Interviewer: The target is a barstar (barnase inhibitor) domain-containing protein from Cyanophyceae: MKPEFVLNGYCTTTLEAFYSEISQVLLAGQPWGESLDDLDEVLAGNYGLLPETFRLVWCNVNVARTTLSYGETVRQLTQRLRDCHPTVLIKTAWALRSALREQGPTVYDWIVEMISKHPNVELILVESDLQSDA

The starting design is a 73-residue minibinder: NNNGFFRPEEQQTIMDVGASVDGDVRVRLLRKLAKAIGGDERARREAARIAAEAMRDDPELLRRFQRILDRFA

This is the structural model for those sequences.
Amino acid sequence: MKPEFVLNGYCTTTLEAFYSEISQVLLAGQPWGESLDDLDEVLAGNYGLLPETFRLVWCNVNVARTTLSYGETVRQLTQRLRDCHPTVLIKTAWALRSALREQGPTVYDWIVEMISKHPNVELILVESDLQSDA
Amino acid sequence: NNNGFFRPEEQQTIMDVGASVDGDVRVRLLRKLAKAIGGDERARREAARIAAEAMRDDPELLRRFQRILDRFA
């Protein structure tokens, strides 16, 4: 039986909240880099806490998709525009313009794409809460 | 990406502005520029006002940026 970890969409309502949920659920509260690049390393097994293969269930994903949509995407791209190297300013500004027009990928899409790059992780998206009635 | 939208000299101007202003000014200017590209005349005028203050000590860079804004007047 493959180990299973559950992320709660009600706890992943911002990118930072998603990182906190990853910390609690996958890393036993251990601090980590808290970025998409560092998430890539976590899922690759570089932190040593995860099984070689596992199921990652994102429940209440309708909430996650809604809260990590264009509003959060605008917030993230605005912060990136402030801090990014000048050579990526135009690219970042265009991405921000697209998000302001509710076009292009969202933070939700960035996360799903990052996870999908790891075939050892079976991502399962559930539109409702998981009931655990033991 | 936007590789064909801005002329090479305009791309260089945007990078030079980004390197010379602080991050808060950078965000304010580029959000207003993005709106000005879509036809928002109020955003264009606001971008001009922010640029004039932020680049008051670099009039050549200011003129380069103003030429970009004038394209969307």

Where do they meet?

Designer: Along a mostly helical stretch of the target, from about Thr78 to Leu100, with a loop around Pro86. Every structure and effect described here is computed, not measured.

Interviewer: True or false: changing binder valine 27 to tyrosine and glycine 38 to serine would cost binding. Val27 rests against target Thr78, Leu81 and Arg82, while Gly38 grazes Arg97.

Designer: True, predicted binding falls sharply, so the starting design stays. The mutant has no reliable placement on the target. Tyrosine may be too bulky for valine's space, but the two substitutions can't be judged separately.

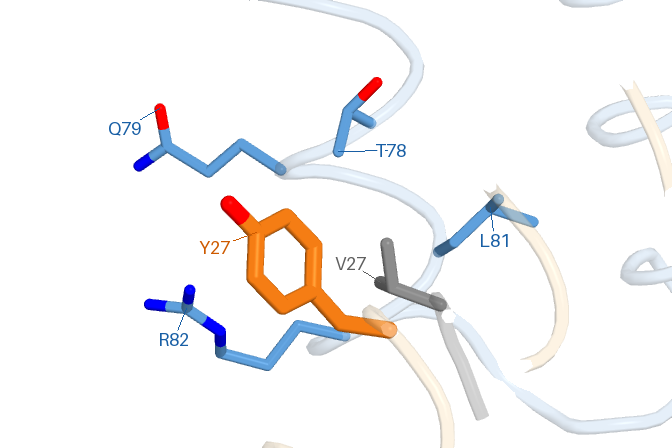
Valine 27 to tyrosine near target Thr78, Leu81 and Arg82, with the old side chain gray, the new one orange and target residues blue. In every panel, a dashed line is a polar contact in that particular model; a bond that most other predictions lack is treated as absent in the text.

Interviewer: Tell me whether glycine 38 to glutamate, at that same spot beside target Arg97, gains or loses affinity.

Designer: It gains a great deal of predicted affinity and becomes the best design so far. Glu38 lies against target Arg97 and forms salt bridges with it and Arg101. An acid probably suits this positive patch, and replacing glycine may also steady the binder's second helix.

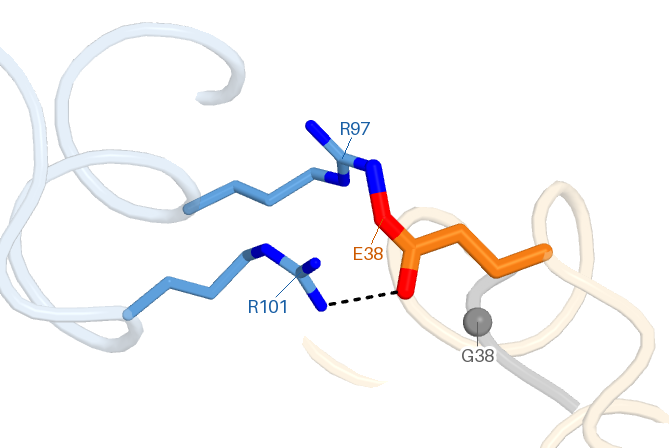
Glycine 38 to glutamate, with target Arg97 and Arg101.

Interviewer: Would phenylalanine 6 to tyrosine plus lysine 35 to aspartate give me a better binder? Phe6 touches target Ile90, and Lys35 has no consistent partner.

Designer: Yes, a better one in the prediction, and both carry forward. Tyr6 still touches Ile90 and Asp35 has no consistent partner here, so the contacts don't explain the gain or say which substitution supplies it.

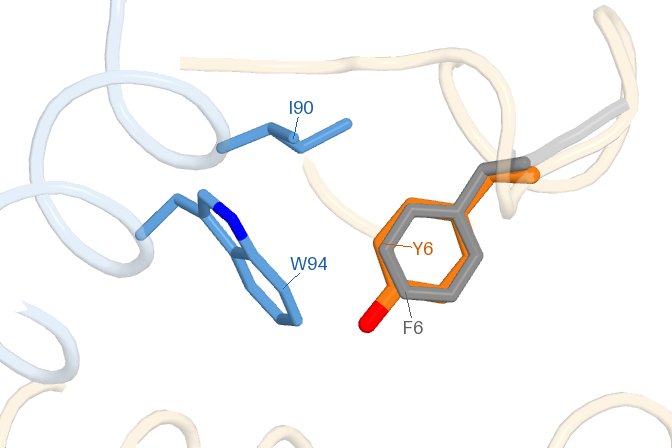
Phenylalanine 6 to tyrosine, with target Ile90 and Trp94.

Interviewer: Binder Phe5 leans on target Trp94. After phenylalanine 5 to lysine, is the mutant worse than the best design so far?

Designer: No, it is predicted to bind better, and Lys5 is kept. The lysine makes no lasting target contact, while binder Glu38 settles against Trp94 and loses both salt bridges. That rearrangement may matter, but doesn't clearly account for the improvement.

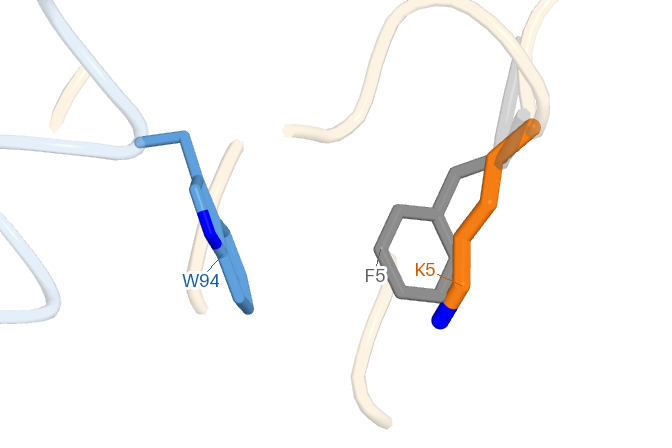
Phenylalanine 5 to lysine, with target Trp94.

Interviewer: Binder Arg26 hydrogen-bonds to the backbone of target Leu81, Arg82 and Cys84, and lies against Arg82 and Leu89. Is arginine 26 to leucine predicted to strengthen or weaken binding?

Designer: To weaken it greatly, so Arg26 stays. No convincing complex emerges, probably because leucine's side chain cannot donate those hydrogen bonds.

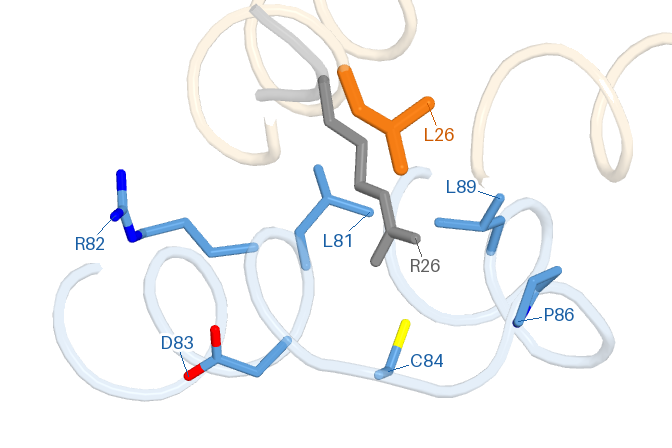
Arginine 26 to leucine, overlaid on the earlier design's pose, with target Leu81, Arg82 and Cys84.

Interviewer: True or false: asparagine 2 to histidine with leucine 30 to proline would cost binding. Binder Asn2 touches target Trp94, and Leu30 sits against target Leu81 and Leu89.

Designer: True, the computed loss is large, and neither is kept. The binder's position becomes uncertain. Proline likely disrupts the helix and removes hydrophobic packing, though the histidine could contribute too.

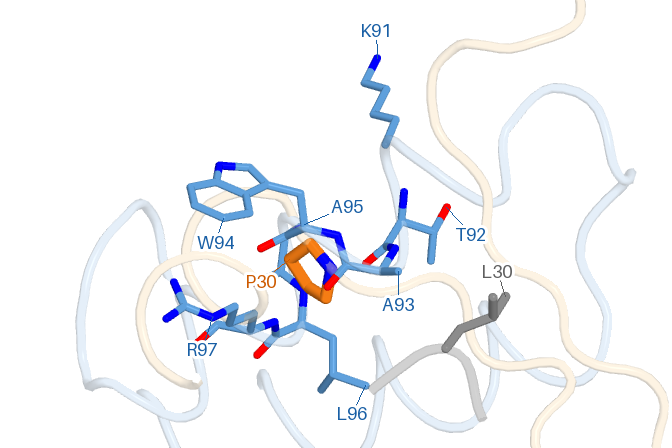
Leucine 30 to proline, overlaid on the earlier design's pose, with target Lys91 through Arg97.

Interviewer: Binder Asn3 only brushes target Ile90. Does asparagine 3 to glutamine gain or lose affinity?

Designer: Neither; predicted affinity is about the same, so Asn3 remains. The longer glutamine rests against Ile90, but this extra contact from a loop seems to add little.

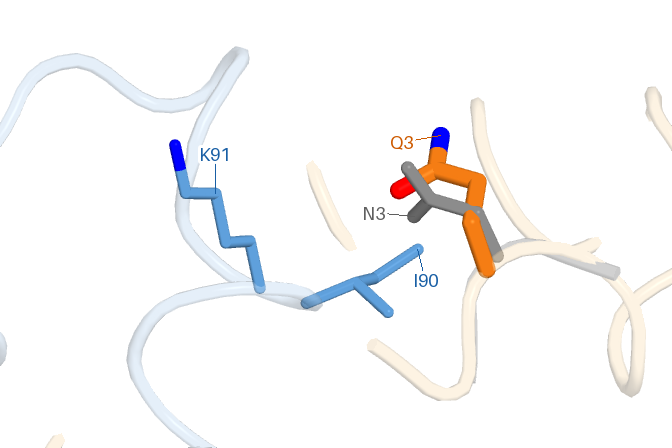
Asparagine 3 to glutamine, with target Ile90 and Lys91.

Interviewer: In the best design so far, Asp35 now forms a salt bridge with target Arg97. Would aspartate 35 to tryptophan give me a better binder?

Designer: No, it is expected to be worse, and Asp35 stays. Tryptophan lies against target Arg97 and Arg101, but that packing apparently doesn't make up for the lost polar interaction.

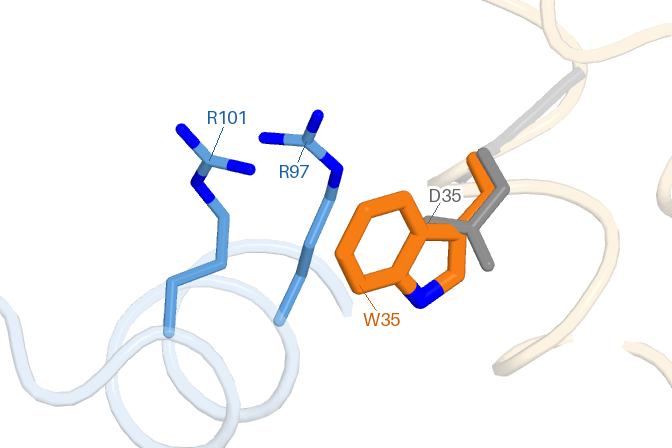
Aspartate 35 to tryptophan, with target Arg97 and Arg101.

Interviewer: Is the binder worse after arginine 26 to alanine, at the residue that hydrogen-bonds to the target's backbone?

Designer: Yes, modelled binding is far worse, and the mutant is set aside. It finds no dependable position. A methyl group presumably replaces neither arginine's hydrogen bonds nor its packing.

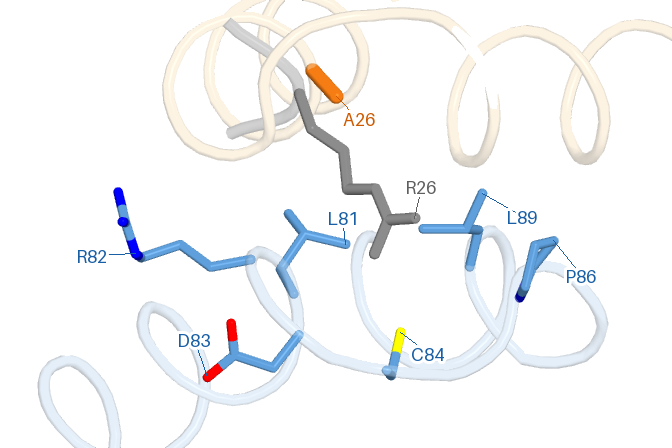
Arginine 26 to alanine, overlaid on the earlier design's pose, with target Leu81, Arg82, Cys84 and Leu89.

Interviewer: Binder Tyr6 rests on target Ile90. Is tyrosine 6 to arginine predicted to strengthen or weaken binding?

Designer: To weaken it greatly, so Tyr6 stays. Arg6 has no stable target contact. Binder Ala34 shifts from target Arg97 to Trp94, which also gains binder Ile37 and loses Asn2. An aromatic ring probably holds this loop against hydrophobic Ile90 better than a charged side chain can.

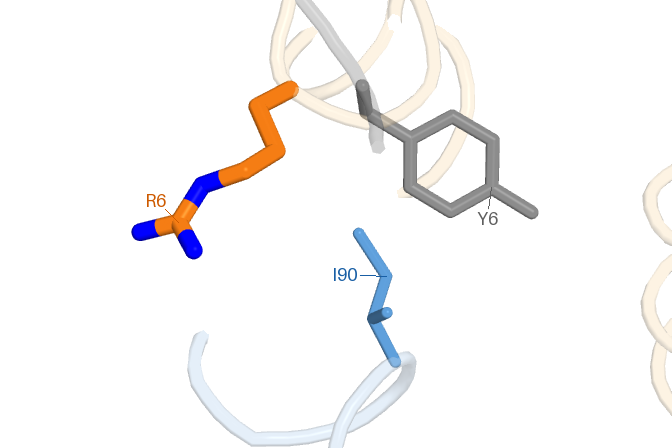
Tyrosine 6 to arginine, with target Ile90.

Interviewer: True or false: methionine 15 to threonine with arginine 26 to valine would cost binding. Binder Met15 touches target Pro86 and Thr87, and Arg26 has those backbone hydrogen bonds.

Designer: True, predicted binding drops steeply, and neither carries forward. There is no trustworthy bound arrangement. Given the other mutants at 26, losing arginine is probably enough, and threonine's own effect remains unknown.

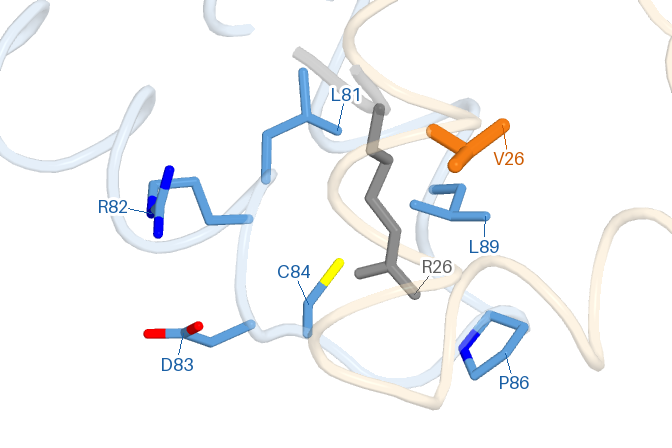
Arginine 26 to valine, overlaid on the earlier design's pose, with target Leu81, Arg82 and Cys84.

Interviewer: Tell me whether aspartate 35 to asparagine, at the salt bridge to target Arg97, gains or loses affinity.

Designer: Neither; computed affinity is essentially unchanged, and Asp35 remains. Asparagine hydrogen-bonds to Arg97 instead. Alongside the tryptophan result, this suggests that a small polar partner suffices, even without a charge.

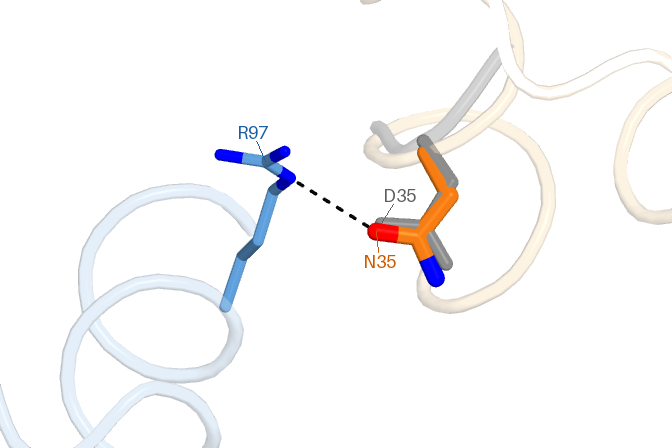
Aspartate 35 to asparagine, with target Arg97.

Interviewer: Would asparagine 3 to histidine, where the binder skims target Ile90, give me a better binder?

Designer: No, an equivalent one by prediction, so it isn't adopted. His3 settles on Ile90 and binder Asn1 reaches target Trp94. Again, added contacts near the chain's end seem to count for little.

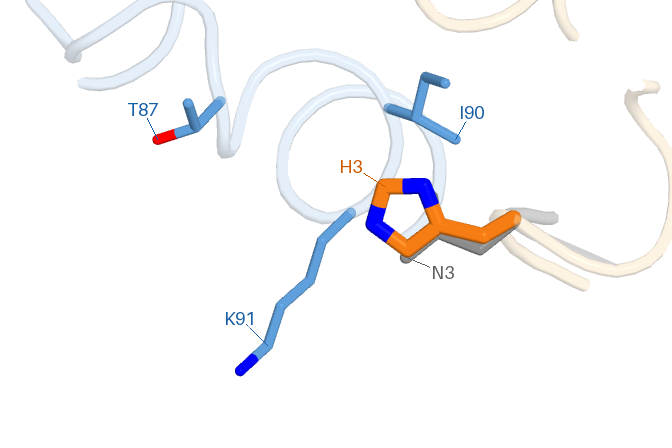
Asparagine 3 to histidine, with target Thr87, Ile90 and Lys91.

Interviewer: Consider arginine 26 to glutamate, where the binder meets the backbone of target Leu81, Arg82 and Cys84. Is that worse than the best design so far?

Designer: Yes, it is predicted to bind far worse, so Arg26 is retained. The mutant can't be placed with confidence. Backbone carbonyl oxygens need hydrogen-bond donors, and negatively charged glutamate offers none, which likely explains the loss.

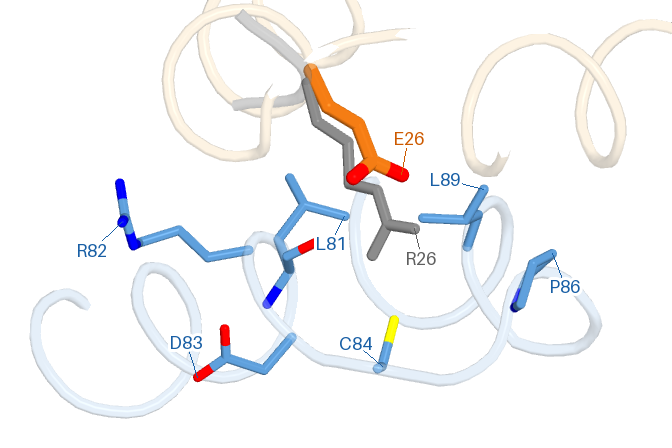
Arginine 26 to glutamate, overlaid on the earlier design's pose, with target Leu81, Arg82, Asp83 and Cys84.

Interviewer: Binder Gly23 just reaches target Arg82, and binder Asp24 forms a salt bridge with that arginine. Is glycine 23 to glutamine with aspartate 24 to glutamate predicted to strengthen or weaken binding?

Designer: Neither; predicted binding stays about level, and the pair is left out. Glu24 preserves the bridge. Gln23 lies against Arg82 and hydrogen-bonds to it, backbone included, and to target Asp83. Meanwhile binder Val27 loses target Thr78, so gains and losses may cancel.

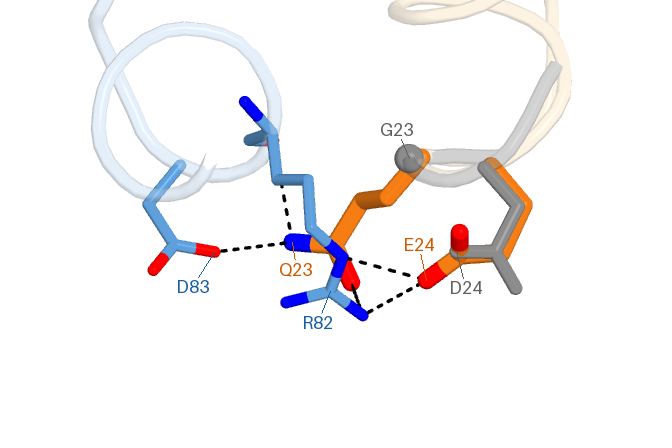
Glycine 23 to glutamine and aspartate 24 to glutamate, with target Arg82 and Asp83.

Interviewer: True or false: methionine 15 to glutamate, where the binder rests on target Pro86 and Thr87, would cost binding.

Designer: False; predicted binding is retained but no better, so Met15 stays. Glutamate touches the same two residues, perhaps because its carbon stem stands in for methionine's.

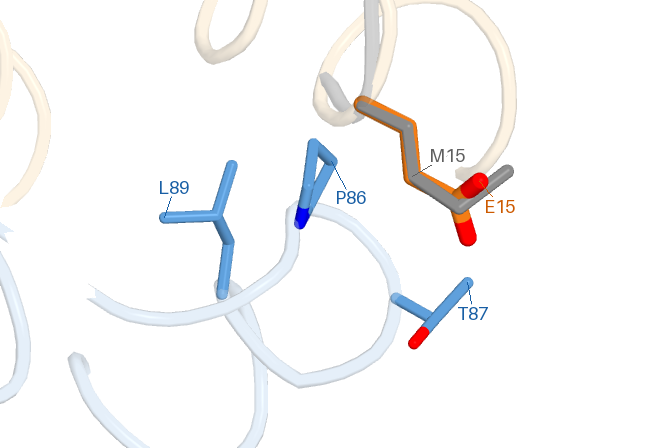
Methionine 15 to glutamate, with target Pro86, Thr87 and Leu89.

Interviewer: Which design ranks best overall?

Designer: The one combining phenylalanine 5 to lysine, phenylalanine 6 to tyrosine, lysine 35 to aspartate and glycine 38 to glutamate. It is predicted to bind far better than the start, with a confidently modelled interface. Its sequence is: NNNGKYRPEEQQTIMDVGASVDGDVRVRLLRKLADAIEGDERARREAARIAAEAMRDDPELLRRFQRILDRFA

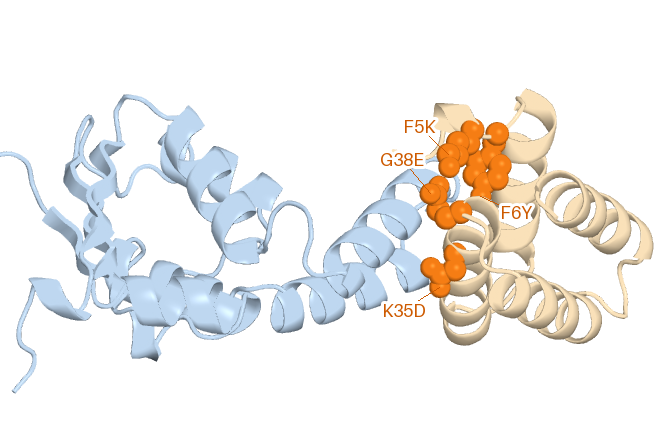
The whole final complex, with the target pale blue, the binder pale orange and side chains that differ from the start as orange spheres.

Interviewer: What does this target want from a binder?

Designer: The predictions most consistently favor arginine at binder position 26, donating hydrogen bonds to the target's backbone. Nearby, they favor keeping hydrophobic Val27 and Leu30 against target Leu81 and its neighbors, although both are changed only in paired substitutions. Binder position 6 suits an aromatic ring against target Ile90. Around target Trp94 and Arg97, they favor glutamate over glycine at 38 and a small polar residue, aspartate or asparagine, at 35. Lysine outranks phenylalanine at 5, while positions 3, 15, 23 and 24 tolerate some change without benefit.

They argue against replacing Arg26, putting arginine at 6 or tryptophan at 35, and, less certainly, adding a bulky ring at 27 or a proline within the second helix.